# Designing a nanobody against a HicB family antitoxin

The target is a type II toxin-antitoxin system HicB family antitoxin from Photobacterium kishitanii.

Target sequence: MKYLYPVAIELGDEKTAYGVCFPDLDGCFTAGDTYDEALINAPDAIDMYLEDLADNGKTPPIPTKIEAHINDPEYVVFLWSIIEIDVSPYMGGQ

Starting nanobody, numbered sequentially along its chain: EVQLVESGGGVVQPGGSLRLSCVASRIEIEKTMMAWYRQTPGNQRDWLATIFASGFARYADSVKGRFTVSRDNAKNTVYLQMNSLRPEDTALYYCRDYKDSYWGQGTLVTVSS

Here is the predicted structure of the unmutated complex.
């Protein structure tokens, strides 16, 4: 079973981190020293977050659609992508 | 190594306010993500708020509208303004940058009548 999570990446530069957040995953964050590194780190951050939820008896949040977020003025400096995650390992007791 | 020192905790009545401080050294707080967590005895640390390099901030639902993360780059200090405090906000409060597994001593907030 696979979920598609929107991911927002704030652009950094050579001295400033590229911060990553996920509108559907409160408290799930990562970053990179480059855009590519931030994007590569994102799936691992989601897996760790979902594993922690599962350890506390919680199932993966149902993703929202990216269209709900792309016009949000709080995210104006962010670039958007979608990350596919196999959520089967985190689906309660499995 | 990065050092983060929390302060500003204390005893406050329900409905009251406190401002916590996190003074950082060997890291430029405006160039990274900084976050606040809290912990009660016997429980995992709960995420409260994150501030990005640009100043964009995210909040846990339990504190949204009551807590505000901010920073003073000249003092290399991150703040957590806590308003409308409730007894369930009683905890040790910690700050972190996103790269470190460092957990300092924290600062204790007690909300009691």
């Amino acid at each position: 079973m696979k979920y598609l999570y929107p991911v927002a990446i704030e652009l950094g530069d050579e001295k400033t981190a590229y911060g990553v957040c996920f509108p559907d995953l409160d408290g799930c964050f990562t970053a990179g020293d480059t855009y590519d590194e931030a994007l590569i780190n994102a799936p691992d951050a989601i897996d760790m977050y979902l594993e922690d939820l599962a350890d506390n008896g919680k199932t993966p949040p149902i993703p929202t659609k990216i269209e709900a977020h792309i016009n949000d003025p709080e995210y104006v400096v962010f670039l958007w992508s979608i990350i596919e995650i196999d959520v089967s390992p985190y689906m309660g007791g499995q | 190594e990065v050092q983060l020192v929390e302060s500003g905790g204390g005893v406050v009545q329900p409905g009251g306010s406190l401002r916590l401080s996190c003074v950082a050294s060997r890291i430029e707080i405006e160039k990274t993500m900084m976050a606040w967590y809290r912990q009660t005895p016997g429980n995992q640390r709960d995420w409260l708020a994150t501030i990005f390099a640009s100043g964009f901030a995210r909040y846990a639902d339990s504190v949204k509208g009551r807590f505000t993360v901010s920073r003073d780059n000249a003092k290399n200090t991150v703040y957590l303004q806590m308003n409308s405090l409730r007894p369930e906000d009683t905890a040790l409060y910690y700050c972190r940058d996103y790269k470190d597994s460092y957990w300092g001593q924290g600062t204790l907030v007690t909300v009691s009548s």

All structures and binding effects described here are computed predictions, not measurements.

## 1. K31N+M33L

Problem: What does K31N+M33L, in the binder's CDR1 loop, do to the starting design?

Solution: Predicted binding is improved, and both swaps carry forward. Asn31 still rests against target Lys15 and hydrogen-bonds to its backbone, replacing a backbone bond to target Ala17. Leu33 keeps methionine's contact with target Gly19 but leaves Thr30. Neither swap can be credited alone.

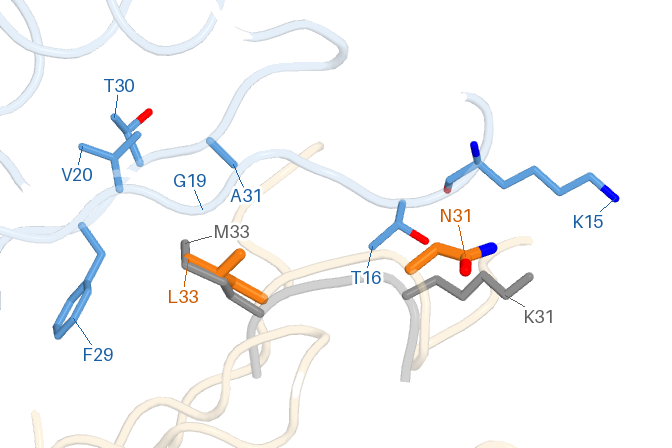
K31N+M33L near target Lys15, Gly19 and Thr30, with old side chains gray, new ones orange and target residues blue. These views use one predicted model apiece and draw its polar contacts as dashes; the discussion ignores those that don't recur across predictions.

## 2. Y98N

Problem: What happens when Y98N replaces a CDR3 ring with a small amide?

Solution: Predicted binding is essentially unchanged, so Tyr98 stays. Asparagine touches target Phe29 as tyrosine does, and binder Lys99 picks up target Ala31. The ring appears dispensable.

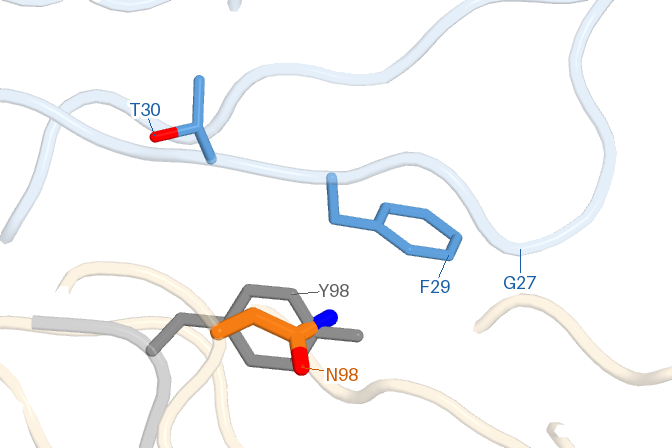
Y98N beside target Gly27, Phe29 and Thr30.

## 3. L33F

Problem: How does CDR1 respond to the larger side chain of L33F?

Solution: This variant is expected to be a weaker binder than the best design so far. Leucine touches only target Gly19, while phenylalanine also reaches Phe29, Thr30 and Ala31. The added contacts do not explain the loss, though the rigid ring may crowd these target strands.

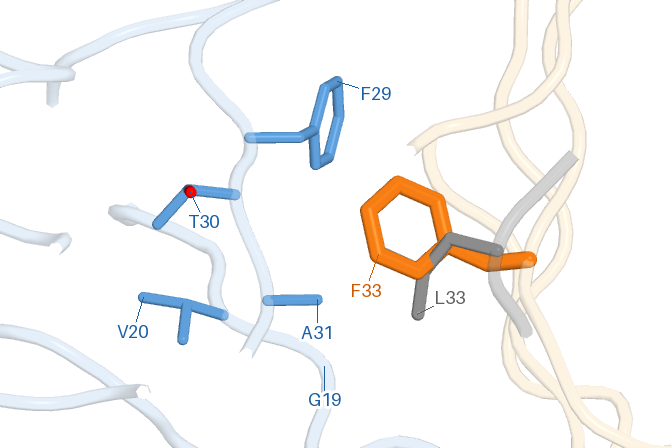
L33F with target Gly19, Phe29, Thr30 and Ala31.

## 4. F56L

Problem: F56L keeps a CDR2 side chain hydrophobic but removes its ring. What follows?

Solution: The swap is predicted to diminish binding. Phe56 lies against target Glu74, Tyr75 and Phe78, whereas leucine reaches only Phe78. Binder Arg58 also moves its salt bridge from target Asp26 to Glu74. Leucine's particular shape may suit this patch poorly.

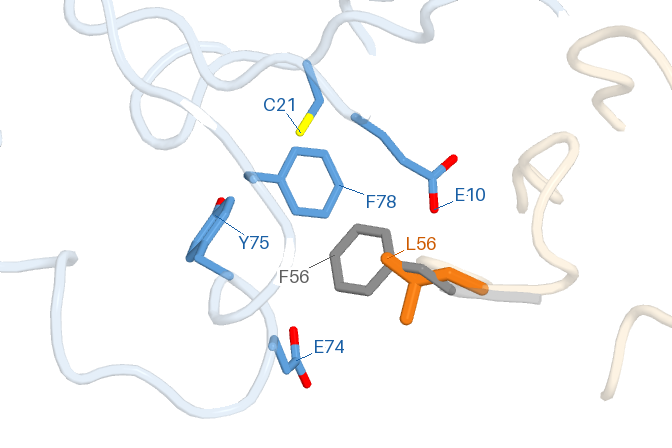
F56L near target Glu74, Tyr75 and Phe78.

## 5. T32I+R58F

Problem: What comes of making CDR1 and CDR2 more hydrophobic with T32I+R58F?

Solution: Predicted binding is reduced. Binder position 32 only grazes target Ala17 with either residue. Phe58 sits against target Cys21, Phe29, Tyr75 and Phe78, but gives up arginine's salt bridge to Asp26 and hydrogen bond to Tyr75. The new packing may not repay those losses, though Ile32 could also be responsible.

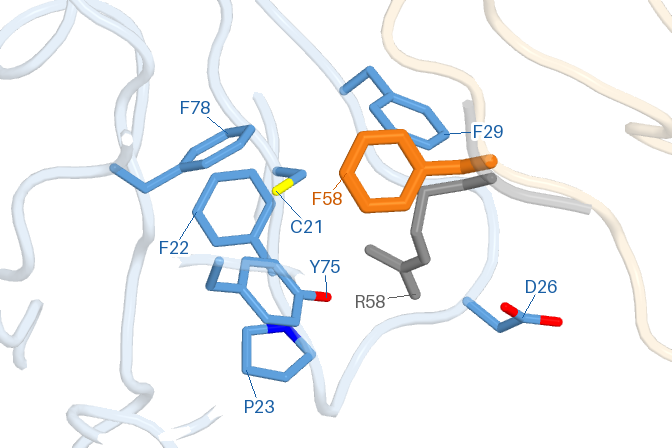
R58F among target Cys21, Asp26, Phe29, Tyr75 and Phe78.

## 6. F52L+F56M

Problem: Suppose F52L+F56M exchanges two CDR2 rings for more flexible side chains. How does the design fare?

Solution: It is expected to be a far weaker binder. Phe52 spans target Glu10, Gly19, Val20, Cys21, Phe29 and Phe78, and leucine loses Gly19, Val20 and Phe29. Met56 keeps target Phe78 but leaves Glu74 and Tyr75. A flat ring at 52 probably covers the target's strands better, although both swaps may contribute.

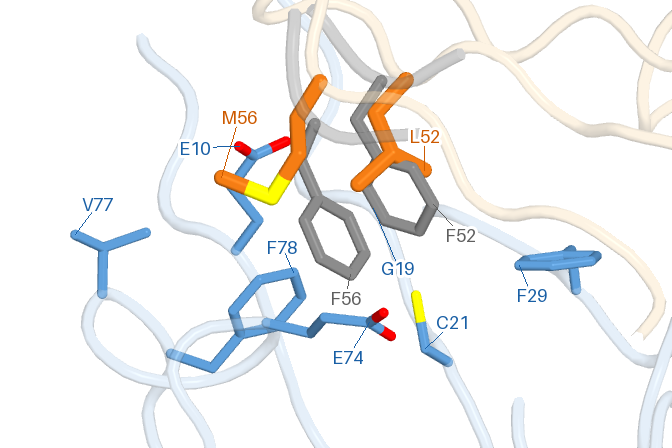
F52L+F56M with target Glu10, Gly19, Phe29, Glu74 and Phe78.

## 7. L33F+Y98F

Problem: What if L33F+Y98F puts phenylalanine in both CDR1 and CDR3?

Solution: The pair is predicted to diminish binding. Phe33 again spreads from target Gly19 onto Phe29, Thr30 and Ala31, while Phe98 keeps tyrosine's contact with target Phe29. Since L33F also loses on its own, it is the likelier cause.

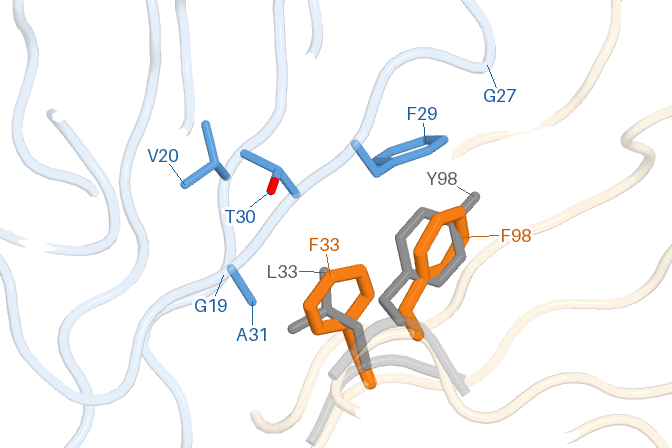
L33F+Y98F beside target Gly19, Phe29, Thr30 and Ala31.

## 8. E30G+T50N

Problem: E30G+T50N removes a CDR1 side chain and adds an amide to CDR2. What is the effect?

Solution: A weaker binder is expected. Glu30 only brushes target Thr16, and glycine makes no lasting contact. Asn50 touches target Phe29 as threonine does, but binder Phe52 and Arg58 both lose that ring. Disturbed packing there, or a loop loosened by glycine, could be the reason.

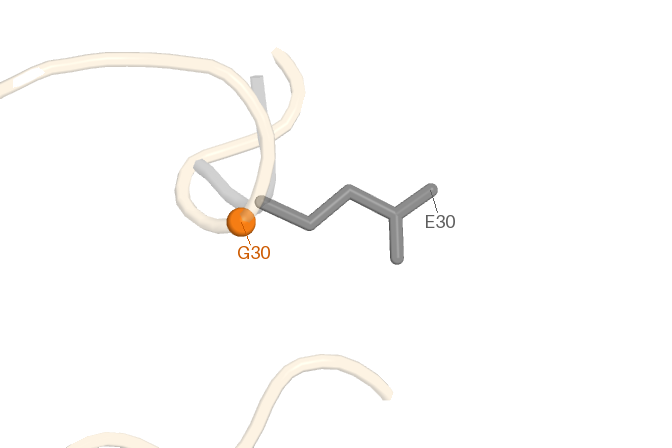
E30G, with no target residue close enough to draw.

## 9. N31R+R58W

Problem: How does N31R+R58W fare, adding a charge to CDR1 and trading one for a ring in CDR2?

Solution: Predicted binding is about the same, and neither swap is kept. Arg31 stays against target Lys15, with the hydrogen bond shifting to the backbone of target Glu14. Trp58 exchanges arginine's polar bonds for packing across target Cys21, Phe29, Tyr75 and Phe78. The swaps may each be neutral, or may cancel.

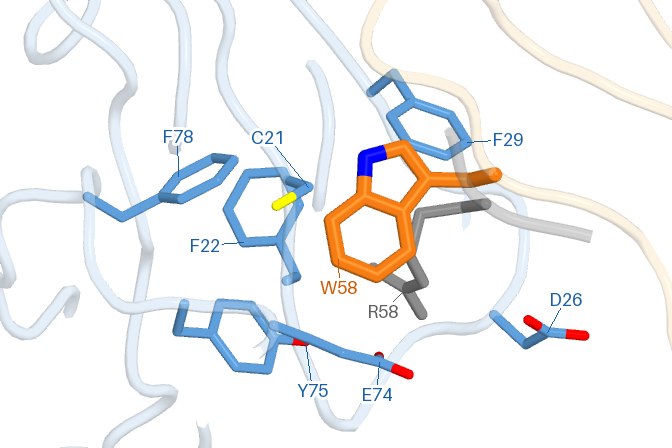
R58W near target Cys21, Asp26, Phe29, Tyr75 and Phe78.

## 10. R58K+K99R

Problem: R58K+K99R preserves positive charges in CDR2 and CDR3. Does it matter which side chain carries them?

Solution: Predicted binding is roughly unchanged, so the best design so far stands. Lys58 loses the salt bridge to target Asp26, keeps Phe29 and Tyr75, and adds Cys21. Arg99 pairs with target Asp33 as lysine does, suggesting that either cation serves there.

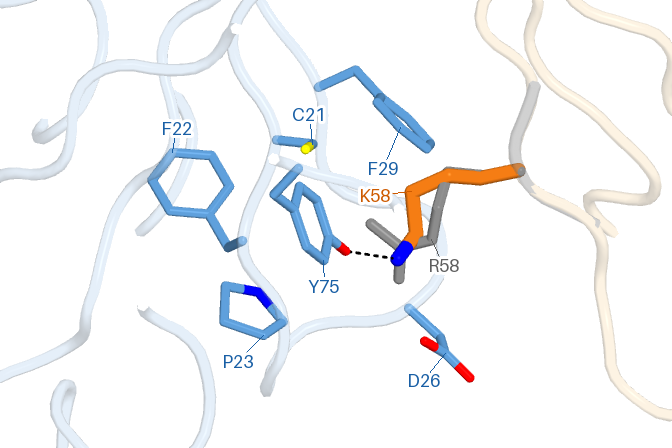
R58K with target Cys21, Asp26, Phe29 and Tyr75.

## 11. F52V+K99R

Problem: What about F52V+K99R, which joins that CDR3 swap to a small, branched CDR2 residue?

Solution: Predicted binding is greatly reduced. Of the broad target patch under Phe52, valine touches only Glu10. Arg99 maintains the salt bridge to target Asp33 and appears tolerated in trial 10, so the missing ring is the probable cause.

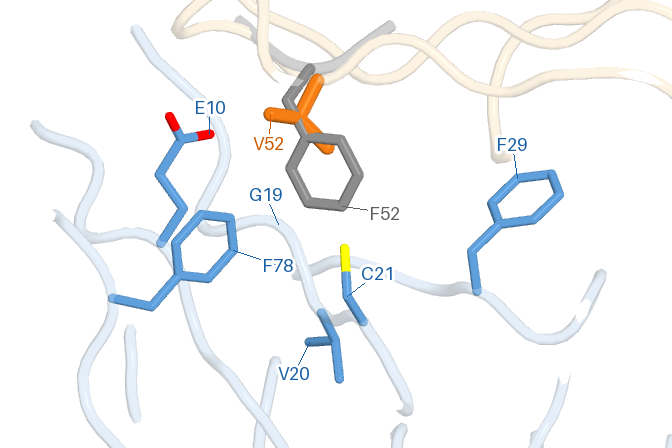
F52V facing target Glu10, Gly19, Val20, Cys21, Phe29 and Phe78.

## 12. N31Y+R58W

Problem: What happens when N31Y+R58W brings aromatic side chains to both CDR1 and CDR2?

Solution: This combination is predicted to diminish binding. Tyr31 lies against target Lys15 and Thr16, and a backbone bond to Ala17 replaces asparagine's bond to Lys15. Trp58 packs much as in trial 9, adding target Glu74. The two variants differ only at binder position 31, so tyrosine seems less suitable than arginine alongside Trp58. The contacts do not show why.

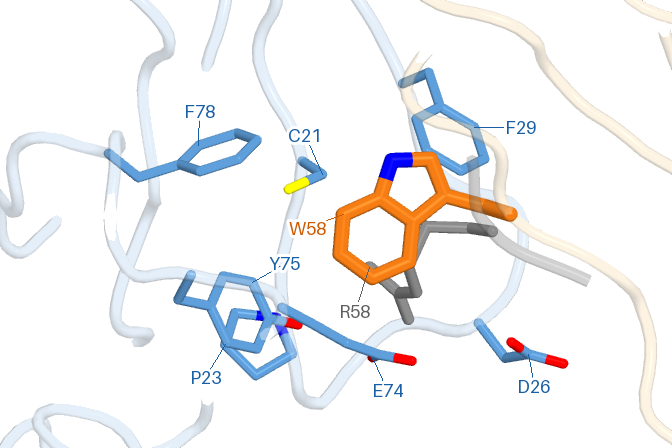
R58W beside target Cys21, Phe29, Glu74, Tyr75 and Phe78.

## 13. F56Y

Problem: What difference does one hydroxyl make, added to CDR2 by F56Y?

Solution: The result is expected to be a weaker binder. Tyr56 retains target Glu74 and Phe78 but loses Tyr75. In CDR3, Tyr98 shifts from target Phe29 to Thr30 and Ala31, and Lys99 loses its salt bridge to target Asp33. Accommodating the hydroxyl may change how the whole nanobody sits.

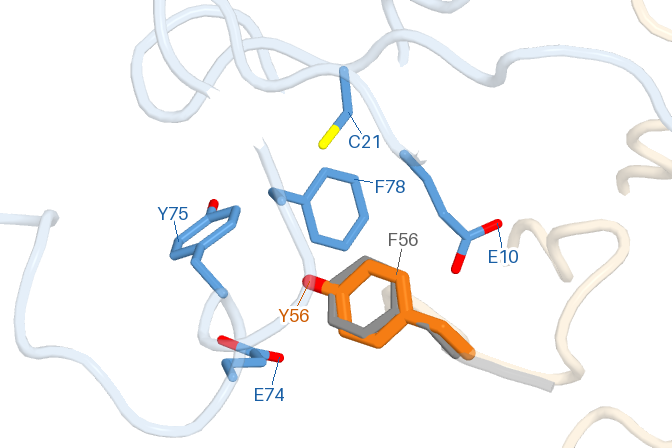
F56Y near target Glu74, Tyr75 and Phe78.

## 14. Y98I

Problem: How does the branched hydrocarbon of Y98I compare with tyrosine in CDR3?

Solution: The swap is predicted to boost binding and joins Asn31 and Leu33 in the best design so far. Ile98 keeps target Phe29 and adds Thr30, while binder Lys99 gains target Ala31. A compact, nonpolar side chain may fit this strand edge better than bulky tyrosine or polar asparagine.

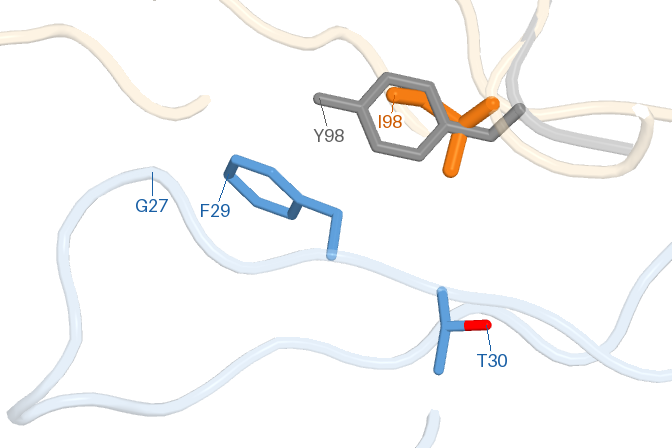
Y98I with target Gly27, Phe29 and Thr30.

## 15. N31K+F56I

Problem: N31K+F56I restores the original CDR1 lysine and puts isoleucine in CDR2. Where does that lead?

Solution: Predicted binding is improved, and both swaps are kept. Lys31 stays against target Lys15, while the backbone bond to target Ala17, made by Asn31 in the preceding design, passes to binder Glu30. Ile56 keeps only target Phe78, dropping Glu74 and Tyr75. Binder Leu33 gains target Phe29, and binder Arg58 moves its hydrogen bond from target Tyr75 to the Glu74 backbone.

Leu56 has the same lone contact in trial 4 and fares worse, so that contact cannot explain the gain. Isoleucine's shape, Lys31 or the surrounding adjustments may account for it.

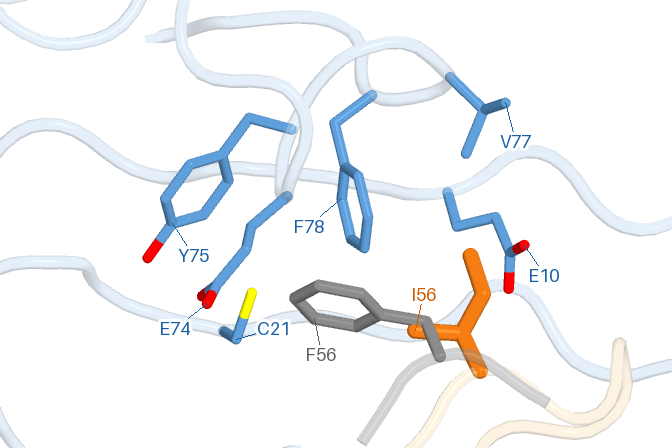
F56I beside target Glu74, Tyr75 and Phe78.

## 16. I56P

Problem: What does I56P do by placing proline at the same CDR2 position?

Solution: Predicted binding is reduced, so Ile56 stays. Proline touches target Glu10 instead of Phe78. Losing that hydrophobic contact, or constraining the loop's backbone, plausibly explains the result.

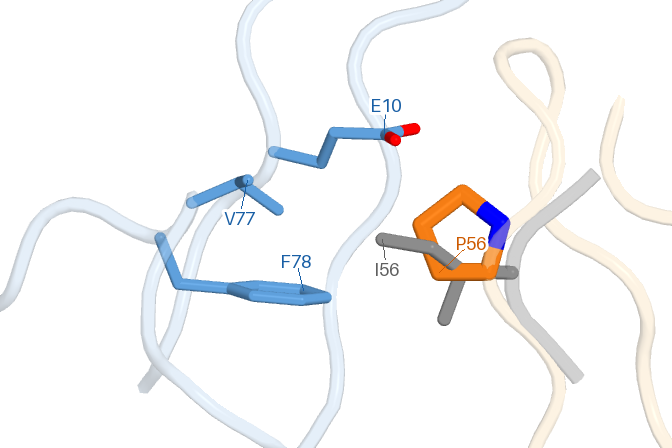
I56P near target Glu10, Val77 and Phe78.

## What this target wants from a binder

The overall best design comes from trial 15. It differs from the start by M33L+F56I+Y98I and is expected to be a far stronger binder, with a confidently modelled interface.

Final sequence: EVQLVESGGGVVQPGGSLRLSCVASRIEIEKTLMAWYRQTPGNQRDWLATIFASGIARYADSVKGRFTVSRDNAKNTVYLQMNSLRPEDTALYYCRDIKDSYWGQGTLVTVSS

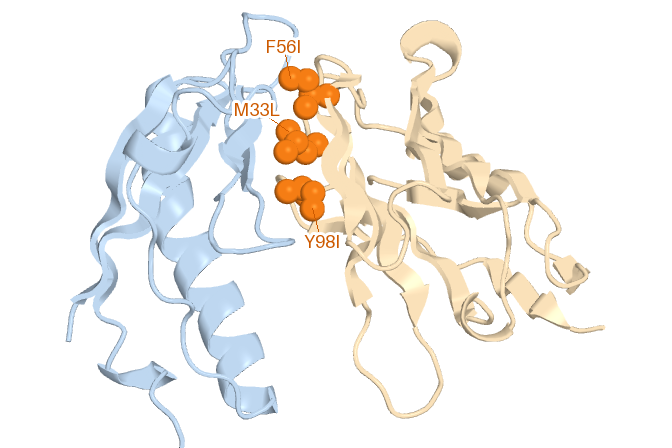
The final complex, with the target pale blue, the binder pale orange and the side chains changed by M33L+F56I+Y98I as orange spheres.

The predictions favor a hydrophobic core built on binder Phe52, whose ring covers the target's strands from Glu10 and Cys21 across to Phe29 and Phe78. Binder Trp47 and Thr50 also meet target Phe29, as do the medium-sized, nonpolar Leu33 and Ile98. At binder position 56, against target Phe78, phenylalanine is preferred to leucine or tyrosine, and isoleucine does well together with Lys31.

Polar contacts surround this core. A cation at binder position 99 pairs with target Asp33, while binder Glu30, Gln44, Ser54 and Arg58 hydrogen-bond to target Ala17, Asn56, Glu10 and Glu74, respectively. Glu30 does so through its backbone, and Gln44, Trp47 and Ser54 are never varied.

The predictions argue most strongly against shrinking binder Phe52, a feature of both of the largest losses. They also disfavor phenylalanine at 33, proline at 56, and the pairs T32I+R58F, E30G+T50N and N31Y+R58W. Larger side chains often touch more of this target without improving predicted binding, so fit appears to matter more than reach.